Engineer: Which part of the target does the binder cover?

Analyst: The target is an SRPBCC family protein from Pseudomonadota, and the binder is a 72-residue minibinder. It covers a mostly greasy surface built from helices, strands and loops, rich in aromatic side chains and dotted with charged ones. Everything here, structures and outcomes alike, is computed by a model that scores the interface; nothing is measured.

Engineer: These are the sequences.
Target: MTKPAIFVTIVNHLAADIAAEPDAVWADIIDTFAEARQWQADGYVIERIDEPAAVLSGYRMQLEQDGDAADRRIVHITERDDTERRLSLFVEFLSVPNDVLVYATYHAREAPGGVHYTIDCHTRMGIEPPAEGSRTAVATAIDGLKSHFEAHLTGYLERVKARLEPA
Starting binder: MDKLEDMLNFRGFFKGVLPSDEDIKNANDDELREIVKLLIHMSAFQGPVPVEDEKVEELVKELKKWVKEELG

Predicted structure:
Amino acid sequence: MTKPAIFVTIVNHLAADIAAEPDAVWADIIDTFAEARQWQADGYVIERIDEPAAVLSGYRMQLEQDGDAADRRIVHITERDDTERRLSLFVEFLSVPNDVLVYATYHAREAPGGVHYTIDCHTRMGIEPPAEGSRTAVATAIDGLKSHFEAHLTGYLERVKARLEPA
Amino acid sequence: MDKLEDMLNFRGFFKGVLPSDEDIKNANDDELREIVKLLIHMSAFQGPVPVEDEKVEELVKELKKWVKEELG
């Protein structure tokens, strides 16, 4: 019998300095997370969710794989500030039993030489309780998840730099 | 750096959802490509990871090596 899950919050704060125009970085953020164009290029099917009475606009996304949908998510845009170039999302992950929720803010701050791009992310998810059940064991699991997410977010920021900075 | 091993170990947090060691060991090349894509996407909850063919093929090669070395 699987033990009941415990819920933890994984926090990631990343930044990169990008030598590009603030509007170019902002357009990339919008294309990726608001318009979901880069998700579509990666094989996701996107269905818009823009109900007139809804507080949040967003989209449903799923990875197209041979006959079955995988990595299904509902993305809600919780903040879009075109003046400050800040976008916030709330994401529900539907393809895992862990009740994964992600809250993220992407912020393109104008800076000398370009943009200081920050990502602040909170991931709430269920995990198996560590066998010992101690606070130290839980903290270790959280640190492992944090390092895992950071590696992938760092890779994303490196690709943004590669895409937008001059050669 | 063992970024692939990090993704493989990450499966432990998603019991029965992500491909198992046995699934990977028995996968053909097309299945391995799909496995790699899924591992990349599920590891990057907070930001998209464009899945370029070159990177997928590189990770498939690494995954085959991992299978040989770690799974026998």
The starting binder is the baseline. The first candidate is F13V/H41D, on helices 1 and 3. How does it fare?

Analyst: Predicted binding is reduced, so the baseline stays. The binder's Phe13 packs on target Ile127 and Leu145, while His41 hydrogen-bonds to target Tyr44. The model finds no reliable pose for the variant. Valine's smaller, non-aromatic side chain probably fills the space at 13 less well, but the two mutations aren't separated.

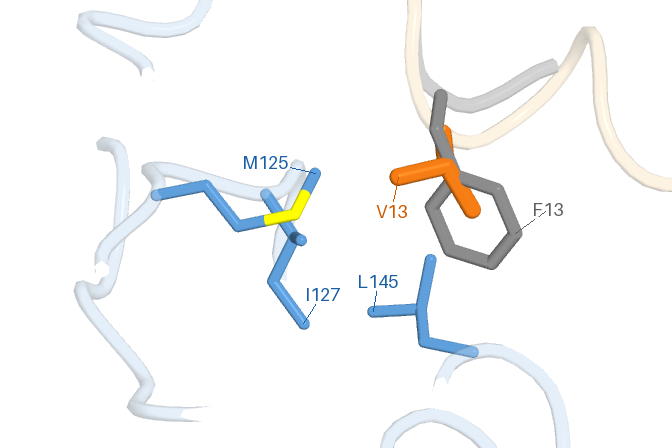
Close-up of F13V, with the old side chain gray, the new one orange and target residues Met125, Ile127 and Leu145 blue. Throughout, dashed lines are the polar contacts of just the one model drawn; only those that persist from model to model count as bonds in the text.

Engineer: Next is S43R/P50D, at the end of helix 3 and in the loop after it.

Analyst: Predicted binding is essentially unchanged, and the baseline is kept. Ser43 hydrogen-bonds to target His148 and packs on His148 and His152; Pro50 makes only slight contact near Arg159. The variant's pose is too uncertain to say what replaces these contacts.

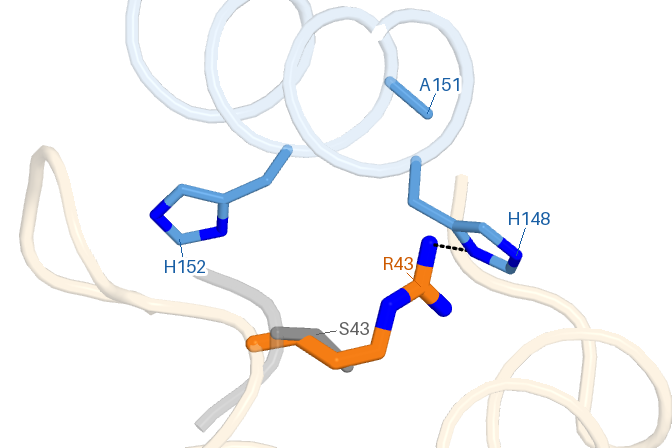
Close-up of S43R, with target residues His148, Ala151 and His152.

Engineer: What about G47Q/K55E? Position 47 is in the same loop, and 55 is on helix 4.

Analyst: Predicted affinity increases, and both mutations enter the baseline. Gly47 has only marginal contact with the target, whereas Gln47 packs on target Phe33, His152, Leu153 and Tyr156. The likely reason is simply that glutamine has a side chain to offer. Residue 55 has no lasting contact before or after, so its contribution is unclear.

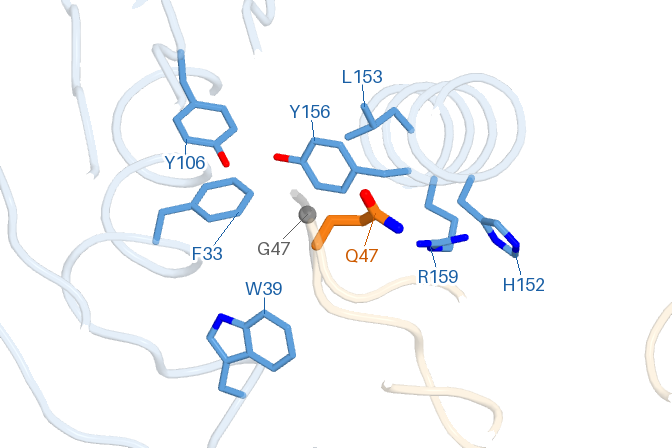
Close-up of G47Q, with target residues Phe33, Trp39, Tyr106, His152, Leu153, Tyr156 and Arg159.

Engineer: The next candidate is F45Y/V51E, both in the loop after helix 3.

Analyst: It is computed to be unfavorable, and the baseline stands. Phe45 packs on target Phe93, Val100, Val102, Thr123 and Phe149. Tyr45 gains a hydrogen bond to Thr123 but no longer packs on Val100. The added hydroxyl may suit this greasy pocket poorly. Residue 51 touches Asp42 only lightly in either form, though a glutamate near an aspartate could also hurt.

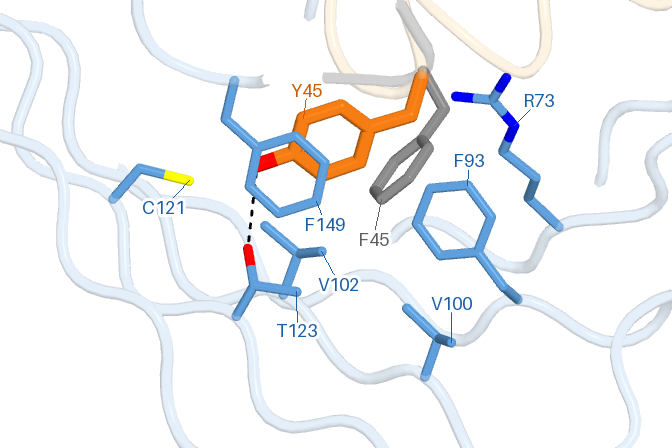
Close-up of F45Y, with target residues Arg73, Phe93, Val100, Val102, Cys121, Thr123 and Phe149.

Engineer: And F14M/P48Q, on helix 1 and in that loop?

Analyst: Predicted affinity decreases sharply; neither mutation is kept. Phe14 packs on target Val96, Asn98 and Val100, and Pro48 on Thr32, Phe33, Gln38 and Trp39. No trustworthy pose emerges for the variant. Both mutations give up a rigid, apolar side chain, a plausible cause, but their shares can't be divided.

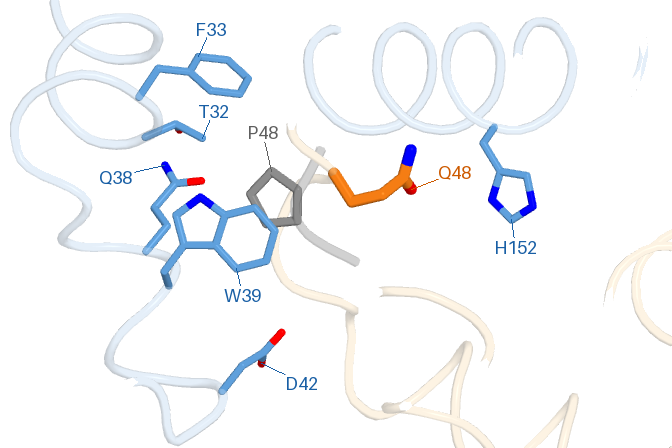
Close-up of P48Q, with target residues Thr32, Phe33, Gln38, Trp39, Asp42 and His152.

Engineer: F10Q/F13L changes two positions on helix 1. What happens?

Analyst: Predicted binding is reduced, leaving the baseline as it was. Phe10 packs on target His148 and Phe149, and Phe13 on Met125, Ile127 and Leu145. The binder shifts in the new pose, and neither Gln10 nor Leu13 keeps a lasting contact. Losing two aromatic rings at once probably weakens the helix's hold.

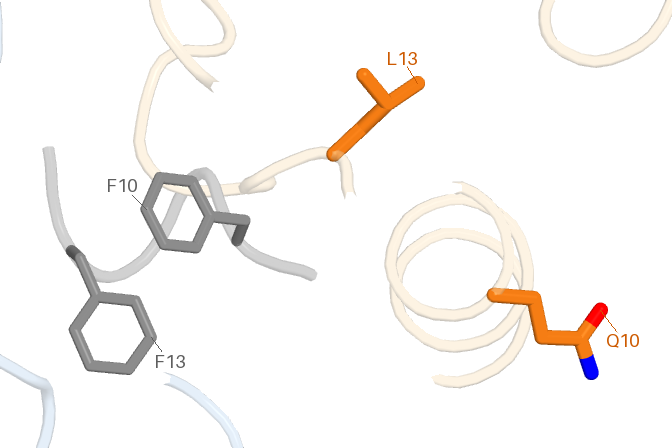
Close-up of F13L and F10Q, with the old binder laid onto the new pose and no target residue near enough to draw.

Engineer: F10W/M42N keeps an aromatic at 10 and puts a polar residue at 42, on helix 3.

Analyst: It is computed to be strongly unfavorable, so the baseline remains. Before the change, Phe10 packs on target His148 and Phe149, and Met42 on Asp71. The new pose is unreliable. Tryptophan may be too bulky for the space at 10, but M42N could share the blame.

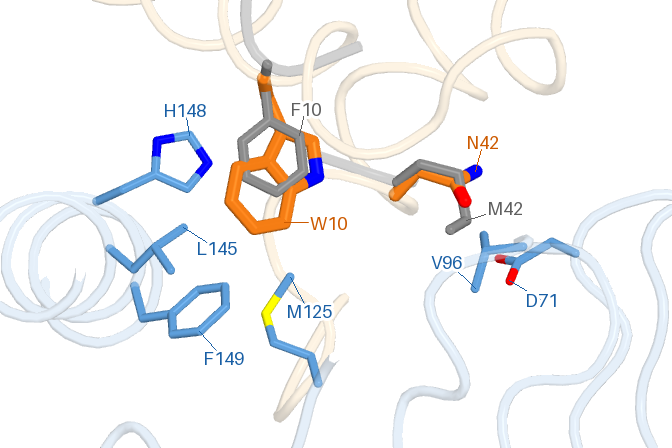
Close-up of F10W and M42N, with target residues Asp71, Val96, Met125, Leu145, His148 and Phe149.

Engineer: Now V17Y/S43L. Position 17 is in the loop after helix 1.

Analyst: Predicted binding is reduced, and the mutations are dropped. Val17 packs on target Ser95, Val96 and Pro97; Tyr17 keeps only Pro97. Leu43 retains the backbone hydrogen bond to His148 and adds packing on it. Phe13 also loses Met125 and Ile127. Tyrosine is perhaps too large for the spot valine fills.

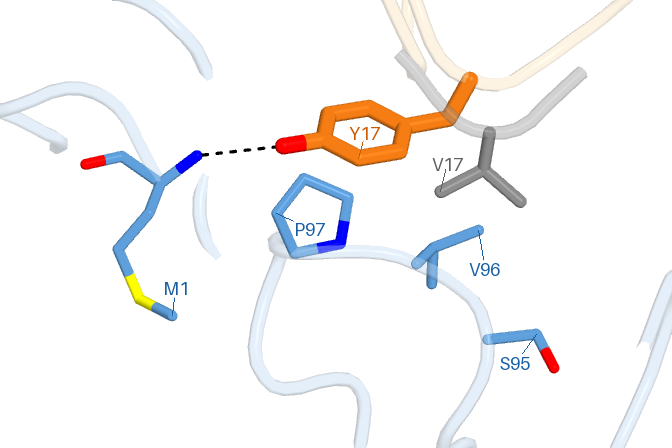
Close-up of V17Y, with target residues Met1, Ser95, Val96 and Pro97.

Engineer: How does F10L/P50F do?

Analyst: Predicted affinity decreases, and the baseline holds. Leu10 still packs on target His148 but loses Phe149, perhaps because it lacks an aromatic ring. Phe50 trades Arg159 for Gln38, Ala41 and Asp42, with a backbone hydrogen bond to Asp42. Those gains don't make up for whatever is lost.

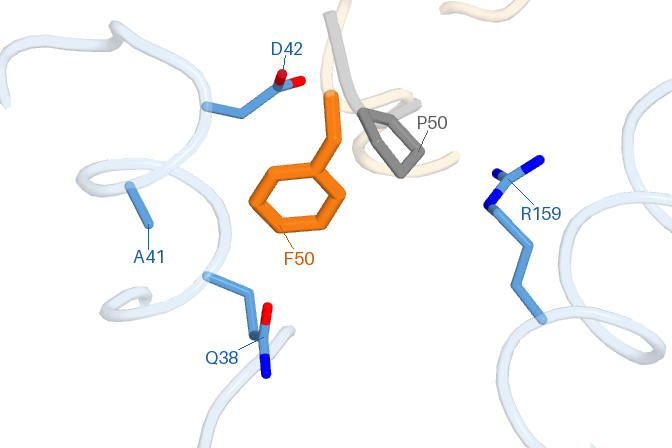
Close-up of P50F, with target residues Gln38, Ala41, Asp42 and Arg159.

Engineer: F10S/A44P pairs position 10 with the last residue of helix 3.

Analyst: Predicted binding is greatly reduced, so nothing carries forward. Phe10 packs on target His148 and Phe149, and Ala44 on His152. The variant has no dependable pose. Serine is small and polar, a poor substitute for a greasy ring, though the proline may disturb the helix end too.

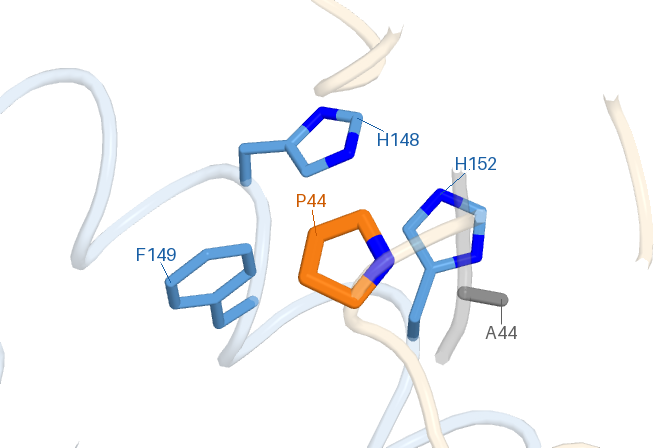
Close-up of A44P, laid onto the earlier design's pose, with target residues His148, Phe149 and His152.

Engineer: F45Y returns, this time with E34Q on helix 3.

Analyst: The pair is computed to be unfavorable, and the baseline stays. Gln34 keeps its contacts with target Gln65 and adds a hydrogen bond to Asp66. Tyr45 keeps Phe93, Val100 and Phe149 but loses Val102, Thr123 and the backbone hydrogen bond to Arg73. Again, a polar hydroxyl may fit badly among greasy neighbors.

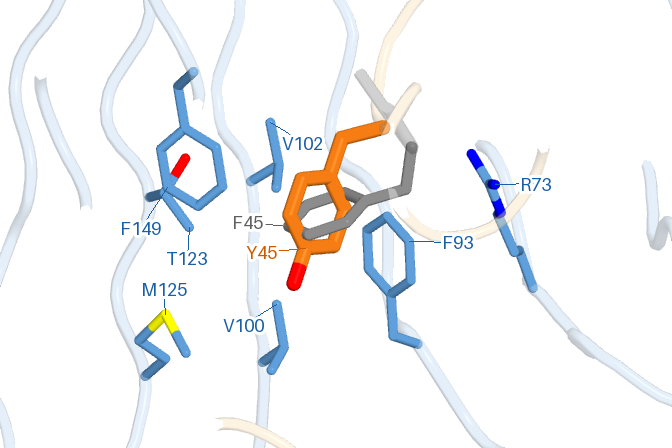
Close-up of F45Y, with target residues Arg73, Phe93, Val100, Val102, Thr123, Met125 and Phe149.

Engineer: H41R/Q47F puts a charge on helix 3 and an aromatic in the loop.

Analyst: Predicted binding is reduced; both mutations are rejected. Arg41 hydrogen-bonds to the backbone of target Asp42 and still packs on Tyr44 and Leu63. Phe47 touches only Leu153, where Gln47 also reaches Phe33, His152 and Tyr156. The stiff ring may adapt less well than glutamine's flexible chain.

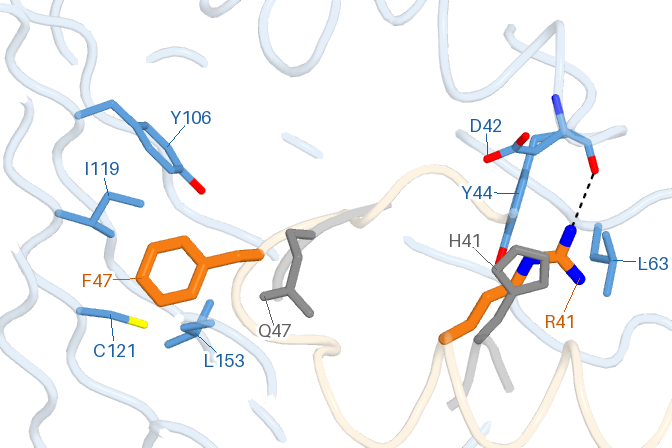
Close-up of Q47F and H41R, with target residues Asp42, Tyr44, Leu63, Tyr106, Ile119, Cys121 and Leu153.

Engineer: What does V17A/V49F do, with one loop position made smaller and another larger?

Analyst: Predicted affinity decreases, and the baseline is retained. Ala17 keeps only a faint touch on target Ser95, losing Val96 and Pro97, probably because it is too short. Phe49 gains packing on Tyr156 and Arg159. Elsewhere, Pro48 loses its backbone hydrogen bond to Arg159.

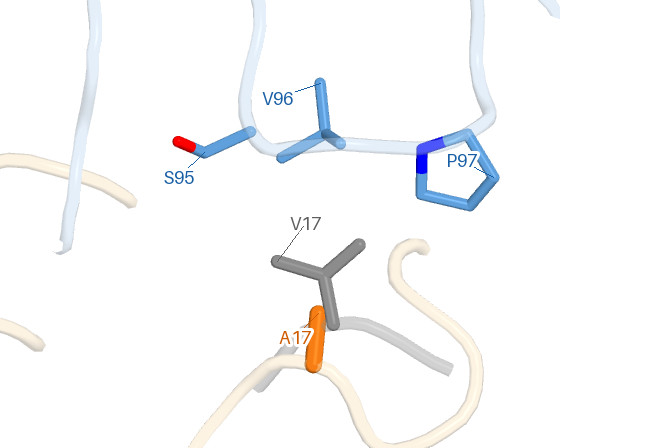
Close-up of V17A, with target residues Ser95, Val96 and Pro97.

Engineer: G12K/F13H goes back to helix 1.

Analyst: Predicted binding is improved, and both mutations join the baseline. His13 keeps the backbone hydrogen bond to target Asn98 and the packing on Met125 and Leu145, giving up only Ile127. Histidine is still aromatic, which may be why it works here. Lys12 has no lasting contact, so its role is open. Nearby, the binder's Asp6 gains a hydrogen bond to His152.

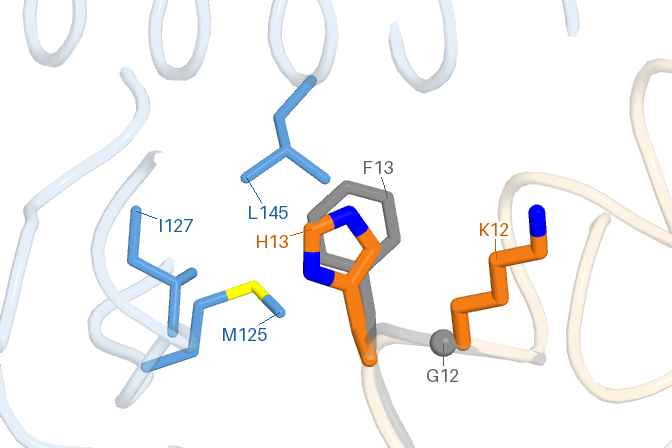
Close-up of F13H and G12K, with target residues Met125, Ile127 and Leu145.

Engineer: Next, Q46I/P48D, two positions in the loop after helix 3.

Analyst: It is computed to be unfavorable, leaving the baseline unchanged. Gln46 packs on target Cys121 and Phe149 and hydrogen-bonds to Thr123; Ile46 packs only on Val91. Asp48 forms a salt bridge with Arg159 and a hydrogen bond to His152, but gives up the apolar packing on Thr32, Phe33, Gln38 and Trp39. That trade may be a poor one.

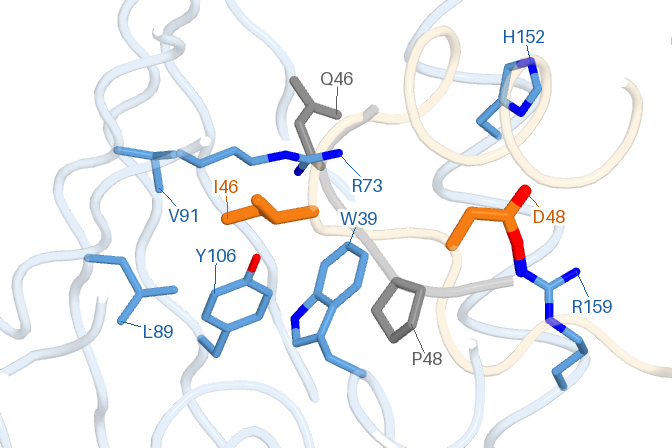
Close-up of Q46I and P48D, with target residues Trp39, Arg73, Leu89, Val91, Tyr106, His152 and Arg159.

Engineer: F10S is tried again, now with A44L.

Analyst: Predicted affinity decreases sharply, and the baseline stands. Phe10 now packs on target Leu145, His148 and Phe149, while Ala44 only grazes His152. The variant's pose can't be trusted. Loss of the greasy ring at 10 is a likely cause, but position 44 changes as well, so this isn't proof.

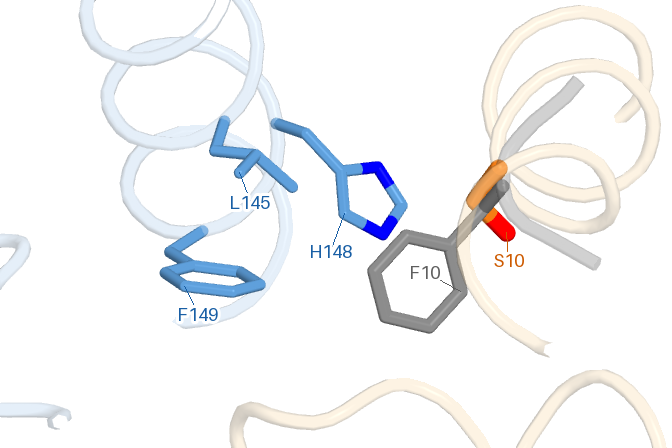
Close-up of F10S, with target residues Leu145, His148 and Phe149.

Engineer: And L38I/F45L, on helix 3 and in the loop?

Analyst: Predicted binding is reduced, so neither is adopted. Leu45 keeps its backbone hydrogen bond to target Arg73 and its packing on Phe93 and Phe149, but loses Val100. Ile38 has slightly less contact than Leu38. A leucine, without a ring, probably fills the pocket at 45 less fully.

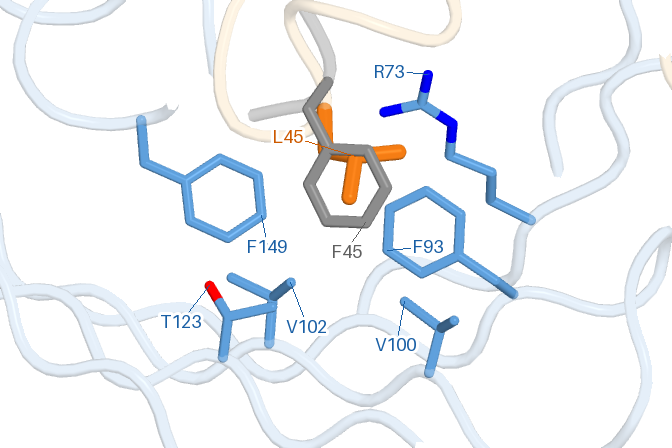
Close-up of F45L, with target residues Arg73, Phe93, Val100, Val102, Thr123 and Phe149.

Engineer: The last candidate is K15W/Q46M, in the loops after helices 1 and 3.

Analyst: Predicted affinity increases, and both mutations are carried forward. Lys15 has a salt bridge with target Glu128; Trp15 gives that up to pack on Lys3, Ala5, Pro97, Asn98, Gly126 and Ile127. Met46 exchanges Gln46's contacts for packing on Val91, Phe93 and Val102. Added apolar contact is the likely gain, though the two shares can't be separated.

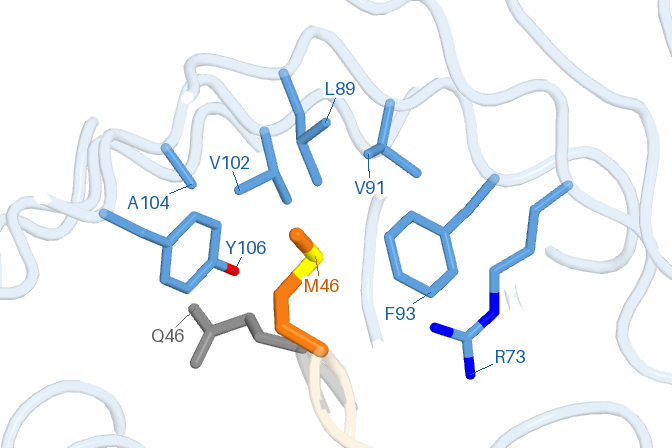
Close-up of Q46M, with target residues Arg73, Leu89, Val91, Phe93, Val102, Ala104 and Tyr106.

Engineer: Where does that leave the design?

Analyst: This last candidate is the overall best, with predicted binding far better than the start's. It carries G12K, F13H, K15W, Q46M, G47Q and K55E.
Final binder: MDKLEDMLNFRKHFWGVLPSDEDIKNANDDELREIVKLLIHMSAFMQPVPVEDEEVEELVKELKKWVKEELG

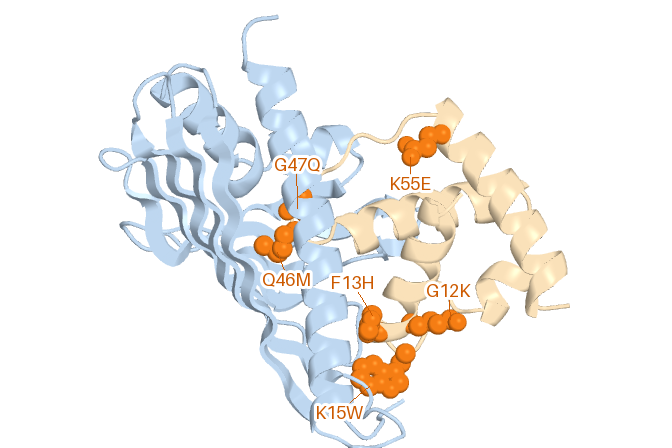
The whole final complex, with the target pale blue, the binder pale orange and the side chains that differ from the start as orange spheres.

Engineer: So what does this target want from a binder?

Analyst: The predictions favor apolar, often aromatic, side chains at the core. On helix 1, that means phenylalanine at 10, against target Leu145, His148 and Phe149: glutamine, tryptophan, leucine and serine all do worse there, though always alongside another mutation. Position 14 also looks best as phenylalanine, on the evidence of one paired test. Position 13 favors an aromatic, with histidine ahead of phenylalanine and valine and leucine behind, again in pairs.

In the loops, valine suits 17, where both tyrosine and alanine lose contacts. Phenylalanine suits 45, where tyrosine fails twice and leucine once. Proline at 48 outdoes glutamine and aspartate, even though aspartate gains a salt bridge. Tryptophan at 15 and methionine at 46 arrive together, so their credit is shared. Position 47 favors a flexible glutamine over glycine or phenylalanine.

The things to avoid are polar replacements in the greasy core, and bulk where the fit is already close. A new hydrogen bond or salt bridge doesn't reliably repay lost packing. The edge near 43 and 50 seems more tolerant, since S43R/P50D changes little.